Mutating a minibinder against a Lactobacillaceae effector binding domain-containing protein

The target, an effector binding domain-containing protein from Lactobacillaceae (possibly one domain of it): MSFEIKTLHRKLISGLATVLPAATNPDELPAVSEVKDEYIKKLADSKEDYKVDSCENKFYGINFNTDKPNYLVGVRTETEIADLSSFEIPAGDYAEFTTDKKSRLELDQFIGGAYAEIMSSNDYNINGNFNIEIIDCLVENHDKEFKVLIPITNK

The starting minibinder: MKAIFPNINLNMLIQLLAYAVEANEGSDKGHHHHHHHSSDDDPFSADQLRAIIEAAEEALDELEELAEDDEELKRLYRYIRDMIDELRRLLR

In silico complex, binder last:
Amino acid sequence: MSFEIKTLHRKLISGLATVLPAATNPDELPAVSEVKDEYIKKLADSKEDYKVDSCENKFYGINFNTDKPNYLVGVRTETEIADLSSFEIPAGDYAEFTTDKKSRLELDQFIGGAYAEIMSSNDYNINGNFNIEIIDCLVENHDKEFKVLIPITNK
Amino acid sequence: MKAIFPNINLNMLIQLLAYAVEANEGSDKGHHHHHHHSSDDDPFSADQLRAIIEAAEEALDELEELAEDDEELKRLYRYIRDMIDELRRLLR
């Protein structure tokens, strides 16, 4: 598995957030993926309410930790939106992994593989308690790509 | 209280460990010559497996106190420990 280094400017993501089930073994992971799919669909069904940034044509998924695993799916906005949750993506360096896998479970497995690749490397440390999914919501299915960006710093 | 392993959530840790074991077990299970799981896909080198084990051991250290009175976290602790043992067997 390979990745590209991306430097991001600060971005605000506004959307729908939930606490994910905390899996204790692999058999419980499909239920976690189902909750993510549920929220992606909720955002898609409500997108006329959120002024989707058409220039990007993307949803952002944010996996982040509090005392529990959380998921936010949203769109880039300039300001916070009433009745929506928000996450501020810090400026900095990210490892960007790309796949054409389609099912939510396969995408979550891909994210696990991305972490394994970084943690096994000699060059980079993980530098944050979150990661960023970029989800093609408006592209034809055969060209659809999924990206995960994991915050990194040099060792 | 579930911010274990400060830069990865517990769901992703399970995914990471399951991924690493599955990738390397495929290369070891070639007794029937039905080895269709490409080693170029996912197998980790011995040095890579050691790095993954070290990171998972850090997660166990963080979990140890949190799991004292939490049955879900005790199950997770034992799962992670079992996966570390499996990864070590793959190194031998």

Nothing here has been assayed: all structures and effects on binding are model predictions.

1. Predicted affinity after F5L/I14F/Q15Y/A55K is sharply reduced, and the starting sequence stays the parent. In that parent, the binder's Ile14 and Gln15 on helix 1 both lie against the target's Leu29, while Phe5 and Ala55 meet the target's Met119. The mutant has no reliable pose to inspect. The new aromatic rings may crowd the interface, or lysine may sit badly against methionine, but these possibilities can't be separated.

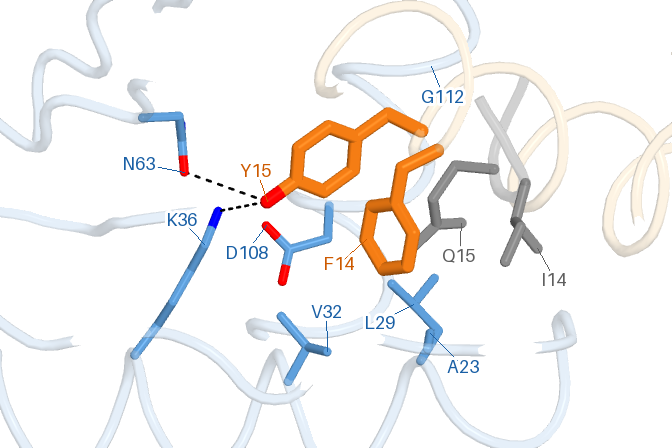
I14F/Q15Y near the target's Ala23, Leu29 and Asp108, with old side chains in gray, new ones in orange and target residues in blue. In every panel, a dashed line is a polar contact in that particular model; the text follows the consensus of the predictions, so the two can differ.

2. The M1E/A3L/L16H form is predicted to grip the target far less tightly, so it is dropped. The binder's Met1 and Ala3 contribute little contact, whereas its Leu16 rests on Tyr115, Ala116 and Met119 of a target helix. No dependable pose emerges, but I suspect the histidine, a polar ring placed against a mostly nonpolar surface.

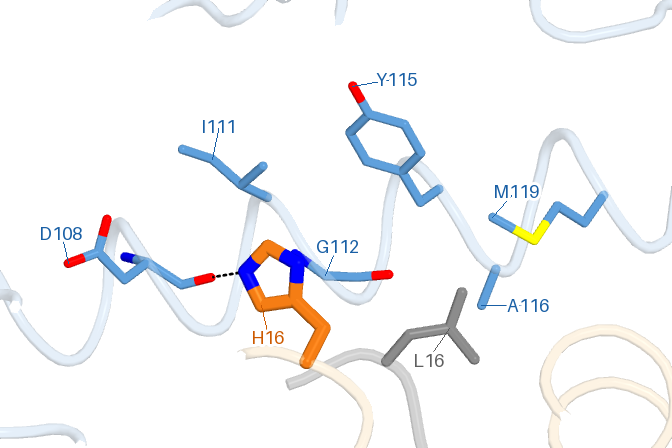
L16H beside the target's Gly112, Tyr115, Ala116 and Met119.

3. L16A/S39V/R75E is predicted to bind much more tightly and becomes the parent sequence. The binder's Ala16 still reaches target Tyr115 and Ala116 but gives up Met119, which the binder's Ile52 now touches. A smaller side chain plausibly lets the helices sit closer. On helix 3, Glu75 keeps arginine's contact with target Thr24 and adds a hydrogen bond to Asn25, despite the like charge of the target's nearby Glu28. Val39 makes no lasting contact. The gain belongs to the three mutations together.

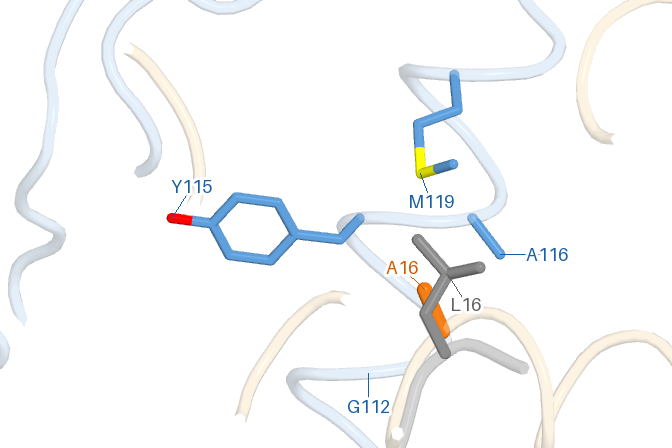
L16A facing the target's Tyr115, Ala116 and Met119.

4. Y19R/E75S probably leaves the binder holding the target less tightly, and the parent stands. Tyr19 on binder helix 1 covers target Met1, Gly112 and Gly113, while arginine retains only Gly113. Glycines leave a helix's backbone exposed, which may suit a flat ring. The binder's Ser75 also loses the hydrogen bond to target Asn25 and only grazes Thr24. Either loss could account for the drop.

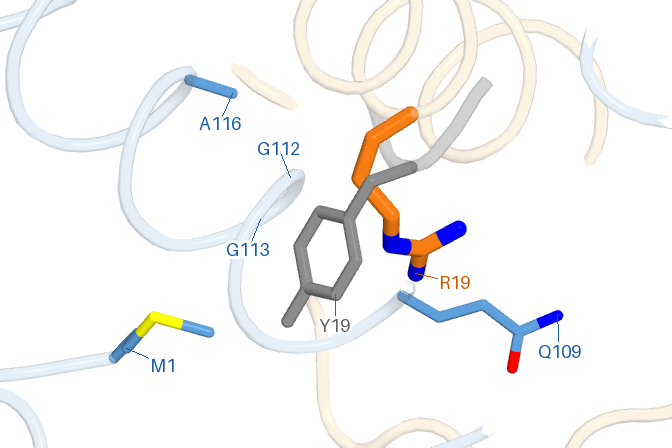
Y19R near the target's Met1, Gly112 and Gly113.

5. Here A3T/M12F/Q15L/D40T raises predicted binding, and all four mutations carry forward. The binder's Phe12 keeps methionine's contacts with target Asn63 and Tyr115 and adds Ile111. Leu15 holds on to target Leu29 and trades Asp108 and Gly112 for Pro26. Neither new threonine touches the target consistently. A better nonpolar fit along helix 1 is the likely explanation, apparently outweighing the hydrogen bonds lost by binder Asn9 and Asn11.

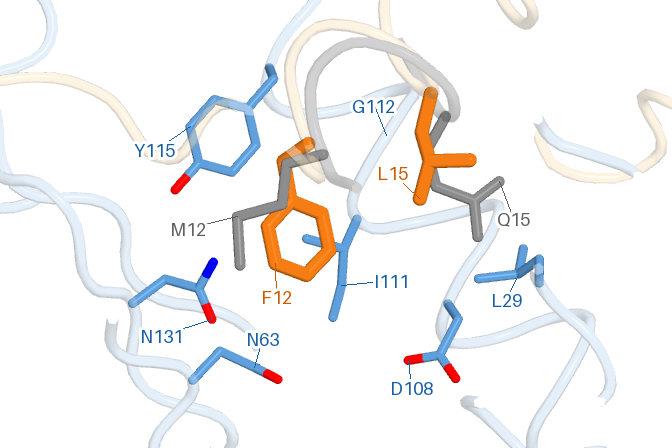
M12F/Q15L among the target's Leu29, Asn63, Ile111 and Tyr115.

6. With K2F/E75D, predicted affinity stays about where it was, so the parent is kept. Binder position 2 makes no stable contact as either lysine or phenylalanine. The shorter Asp75 still lies against target Thr24, losing both the hydrogen bond that Glu75 now makes to it and the close approach to Glu28. Those effects may cancel, and the binder's Asn9 also regains a hydrogen bond to target Asn65.

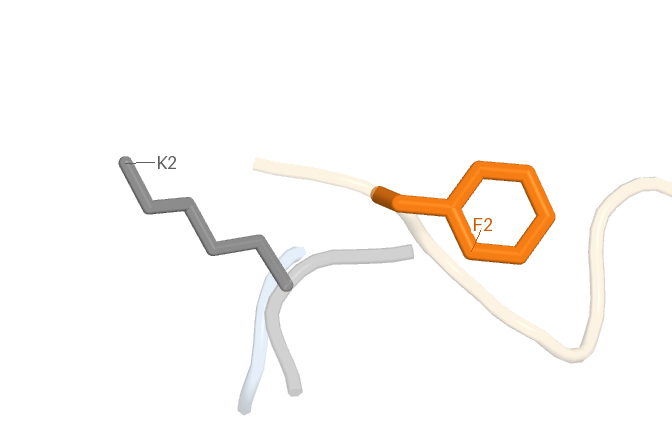
K2F, with the old binder laid onto the new pose and no target residue near enough to draw.

7. Computed affinity after L15I/E75D is essentially unchanged, and neither mutation is kept. The binder's Ile15 preserves leucine's contacts with target Pro26 and Leu29 and also reaches Gly112. Asp75 again rests on target Thr24 without a hydrogen bond. This patch seems to accept either branched aliphatic residue at 15.

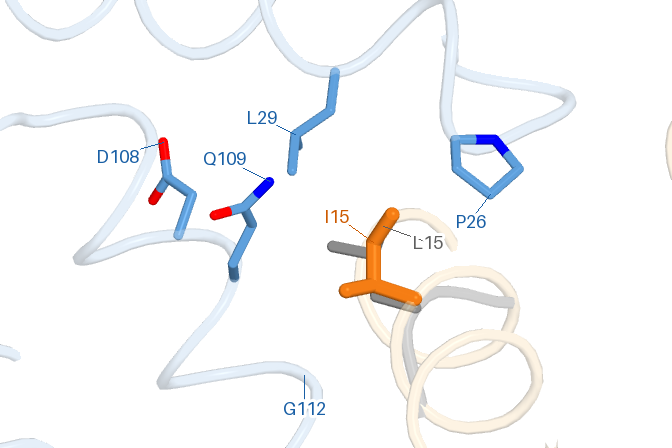
L15I next to the target's Pro26, Leu29 and Gly112.

8. The I14V/A16K/V39A form is expected to hold the target far more weakly and is discarded. It gives no trustworthy pose. In the parent, binder Ile14 lies on the target's Thr24 and Asn25, and Val39 only brushes the surface. My main suspect is Lys16, which puts a long, charged chain where alanine fits against target Tyr115 and Ala116, though trimming Ile14 could contribute.

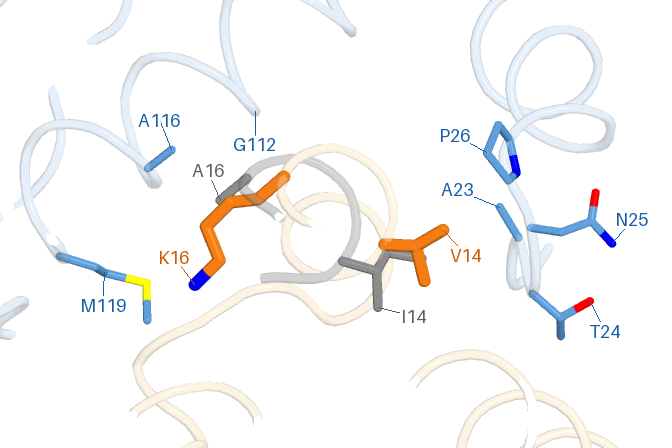
A16K/I14V with the target's Thr24, Asn25, Ala116 and Met119.

9. Q48L/I52Q/A56Y comes out as a much weaker predicted binder, so the parent stays. All three positions are on binder helix 2, where Gln48 meets target Ser120, Ile52 covers Met119 and Ser120, and Ala56 skims Met119. The mutant can't be placed with confidence. Glutamine may be too polar for the methionine patch, or tyrosine too large for the space beside it.

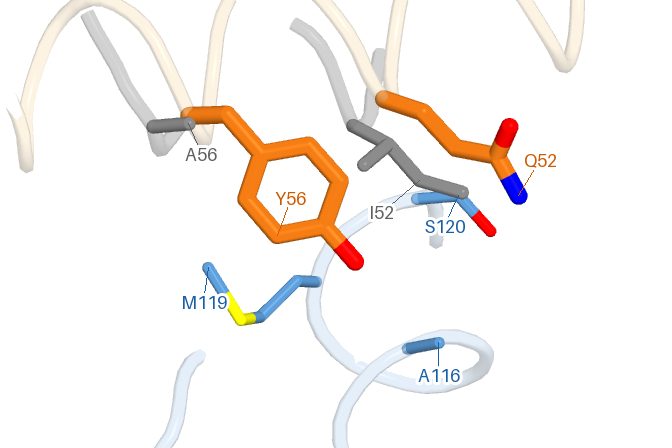
I52Q/A56Y by the target's Ala116, Met119 and Ser120.

10. A16S/A18T/F44L/Q48R probably leaves binding far weaker and is not kept. The binder's Arg48 gains a salt bridge to target Glu117 and hydrogen bonds to its backbone and to Ser120. However, binder Leu44 loses the hold that phenylalanine has on target Ala116, Glu117 and Ser120. Ser16 brings a hydroxyl against target Gly112, Tyr115 and Ala116, while Thr18, like alanine, hardly reaches Pro26. My reading is that new polar bonds don't repay lost packing and a partly buried hydroxyl.

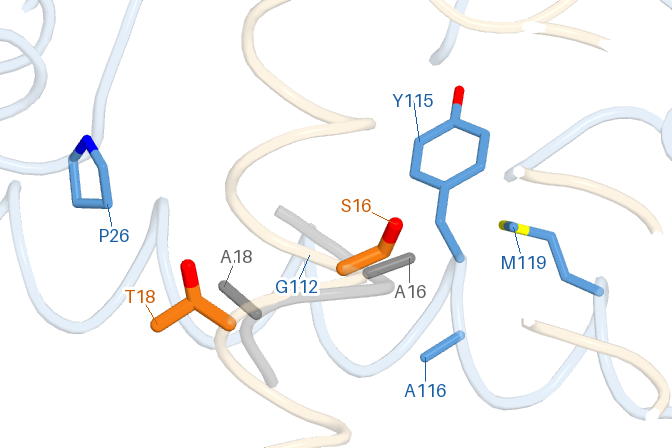
A16S/A18T near the target's Pro26, Gly112, Tyr115 and Ala116.

11. Here L15M/I52Q lowers predicted binding steeply, and the parent is unchanged. The binder's Met15 touches the same target residues as leucine, Pro26 and Leu29. Gln52 stays on target Met119 and Ser120 and even hydrogen bonds to the Ala116 backbone, so the contacts alone don't explain the fall. Both mutants containing I52Q fare very poorly, which suggests that this position needs a nonpolar side chain, although methionine's flexibility could also cost something.

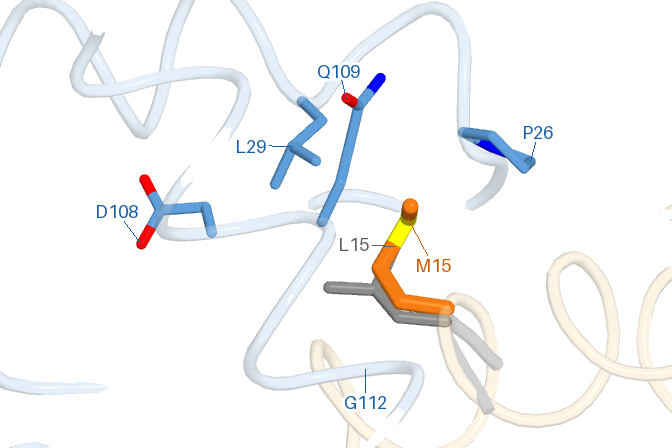
L15M beside the target's Pro26 and Leu29.

12. With A51V/I52L/Y79K, modelled affinity holds roughly level, and the parent is retained. The binder's Val51 stays on target Ser120, and Leu52 covers Met119 and Ser120 as isoleucine does, consistent with a need for nonpolar bulk. On helix 3, Lys79 gives up tyrosine's contacts with target Asn25 and Pro26 but hydrogen bonds to Thr24, possibly an even trade.

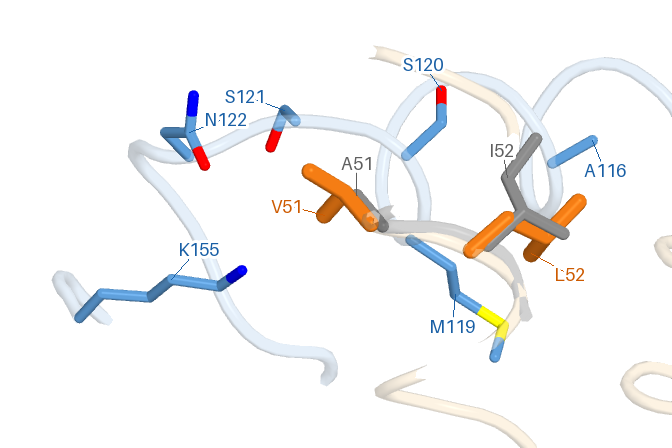
I52L/A51V against the target's Met119 and Ser120.

13. Predicted affinity after A51L/D69T is improved, making this the parent sequence. The binder's Leu51 contacts target Ser120 just as alanine does, and position 69 stays off the target either way. With no new partners, the cause is uncertain. Leucine may cover the end of the target helix more fully, or removing the Asp69 charge may help indirectly.

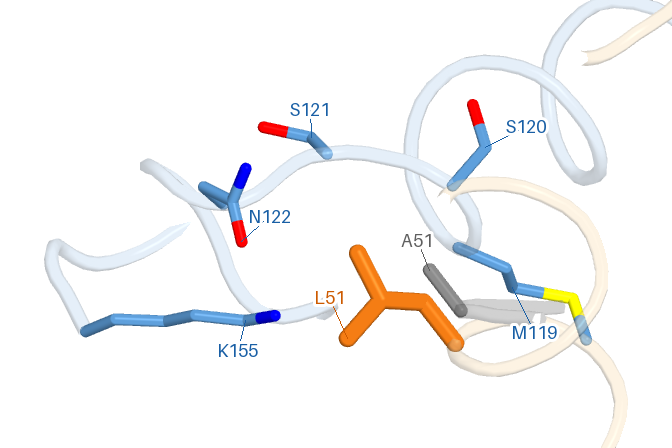
A51L near the target's Ser120, Ser121 and Asn122.

14. The E72A/Y79W form is predicted to grip about as tightly as the parent and is set aside. Binder position 72 is marginal to the interface with either residue. Trp79 keeps target Pro26 but loses Asn25. Elsewhere, binder Asn7 and Asn11 gain hydrogen bonds to the target backbone while Leu13 and Leu15 lose some packing, so the larger ring brings no evident net benefit.

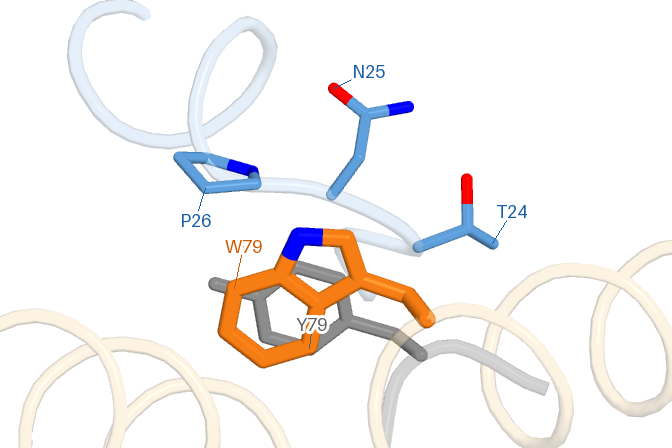
Y79W alongside the target's Thr24, Asn25 and Pro26.

15. I4N/P6G/N7G/N9P is likely on par with the parent in predicted binding and is not adopted. In the binder's N-terminal loop, Gly6 loses proline's backbone hydrogen bond to target Asn129, and Pro9 contacts Tyr115 where asparagine meets Asn129. Asn4 and Gly7 touch only lightly, while the unmutated Ile8 settles onto target Tyr115, Met119 and Ile126. The loop appears to have several comparable ways to sit.

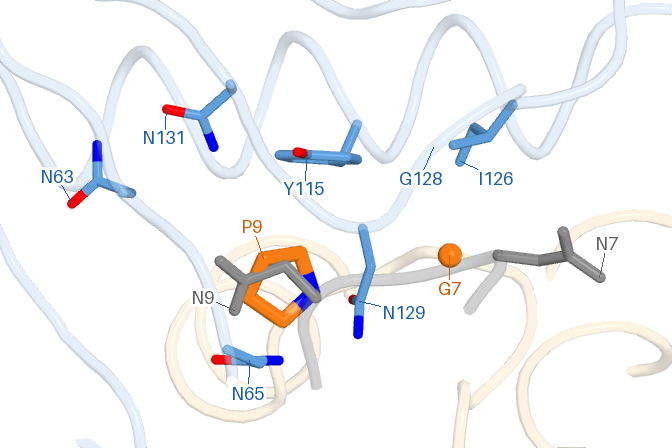
N9P/N7G near the target's Tyr115, Ile126 and Asn129.

16. F12H/A16P/F44L/I52V probably leaves the binder far more loosely bound, so it is dropped. The binder's His12 keeps target Tyr115 but loses Asn63 and Ile111, and Leu44 again makes no lasting contact. Val52 remains on target Met119 and Ser120. Pro16 touches more of the target helix than alanine, but proline lacks a backbone NH and may distort binder helix 1. Several of these could share the blame.

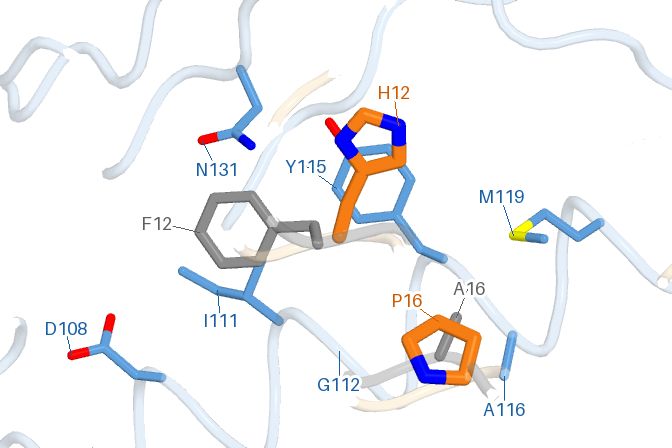
F12H/A16P facing the target's Ile111, Tyr115 and Ala116.

17. Here P6F/L51I/I52V lowers computed binding, and the parent stays. The binder's Phe6 loses the backbone hydrogen bond to target Asn129, although the previous loop mutant loses it without a net penalty. Ile51 and Val52 keep the same partners around target Met119 and Ser120. Beta-branching at 51 may fit less well than leucine, or valine at 52 may leave a gap, but the contacts don't settle it.

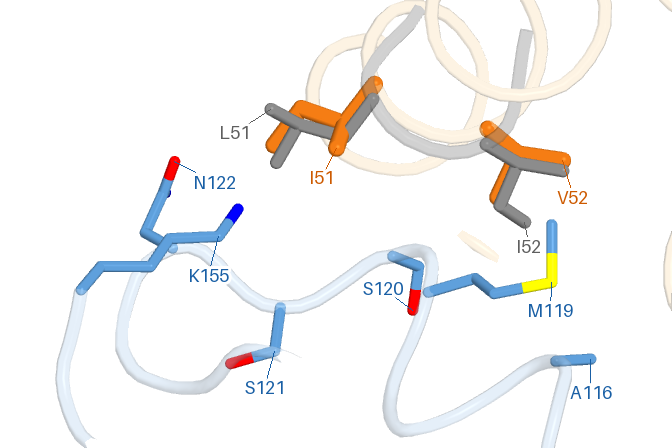
L51I/I52V by the target's Met119 and Ser120.

18. With N7G/F12Y/Q48E/Y79W, predicted affinity stays about the same, and the parent is kept. The binder's Tyr12 preserves phenylalanine's packing and adds hydrogen bonds to target Lys36 and Asp108. Gly7 forms a backbone hydrogen bond with target Asn129, Glu48 stays on Ser120, and Trp79 covers Asn25 and Pro26. The new bonds may just offset the cost of shedding water and the contacts lost by binder Leu15 and Tyr19.

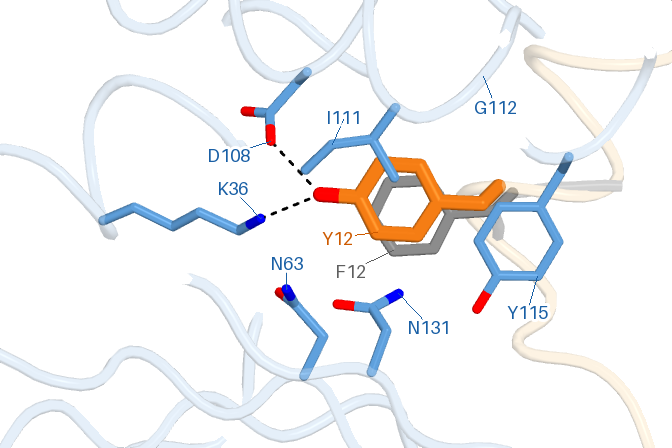
F12Y among the target's Lys36, Asp108, Ile111 and Tyr115.

The best design overall is mutant 13, which carries A3T/M12F/Q15L/L16A/S39V/D40T/A51L/D69T/R75E. It has a confidently modelled interface and is predicted to bind far better than the start.

Its sequence: MKTIFPNINLNFLILALAYAVEANEGSDKGHHHHHHHSVTDDPFSADQLRLIIEAAEEALDELEELAETDEELKELYRYIRDMIDELRRLLR

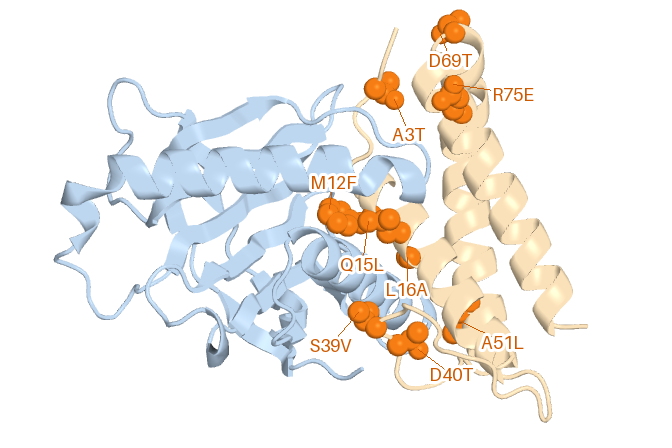
The final complex, with the target in pale blue, the binder in pale orange and side chains that differ from the start as orange spheres.

The predictions favor close, mostly nonpolar packing against the target helix bearing Ile111, Tyr115, Ala116, Met119 and Ser120. Since every mutant combines mutations, the preferences at single positions are inferences. On binder helix 1, they point to phenylalanine or tyrosine at 12, leucine or isoleucine at 15 against target Pro26 and Leu29, and a small alanine at 16. Ile14 and Tyr19 are worth preserving, as is Phe44 in the loop before helix 2.

On helix 2, the predictions favor leucine at 51 and isoleucine or leucine at 52, over target Met119 and Ser120. On helix 3, glutamate or aspartate at 75 suits the target's Thr24 loop, while position 79 accepts tyrosine, tryptophan or lysine. The N-terminal loop tolerates considerable change.

The substitutions to avoid, going by the weaker predicted binders, are histidine, lysine, serine or proline at 16, histidine at 12, arginine at 19, leucine at 44, and glutamine or valine at 52. Extra hydrogen bonds or a salt bridge are no guarantee of a predicted gain, so keep the nonpolar fit intact first.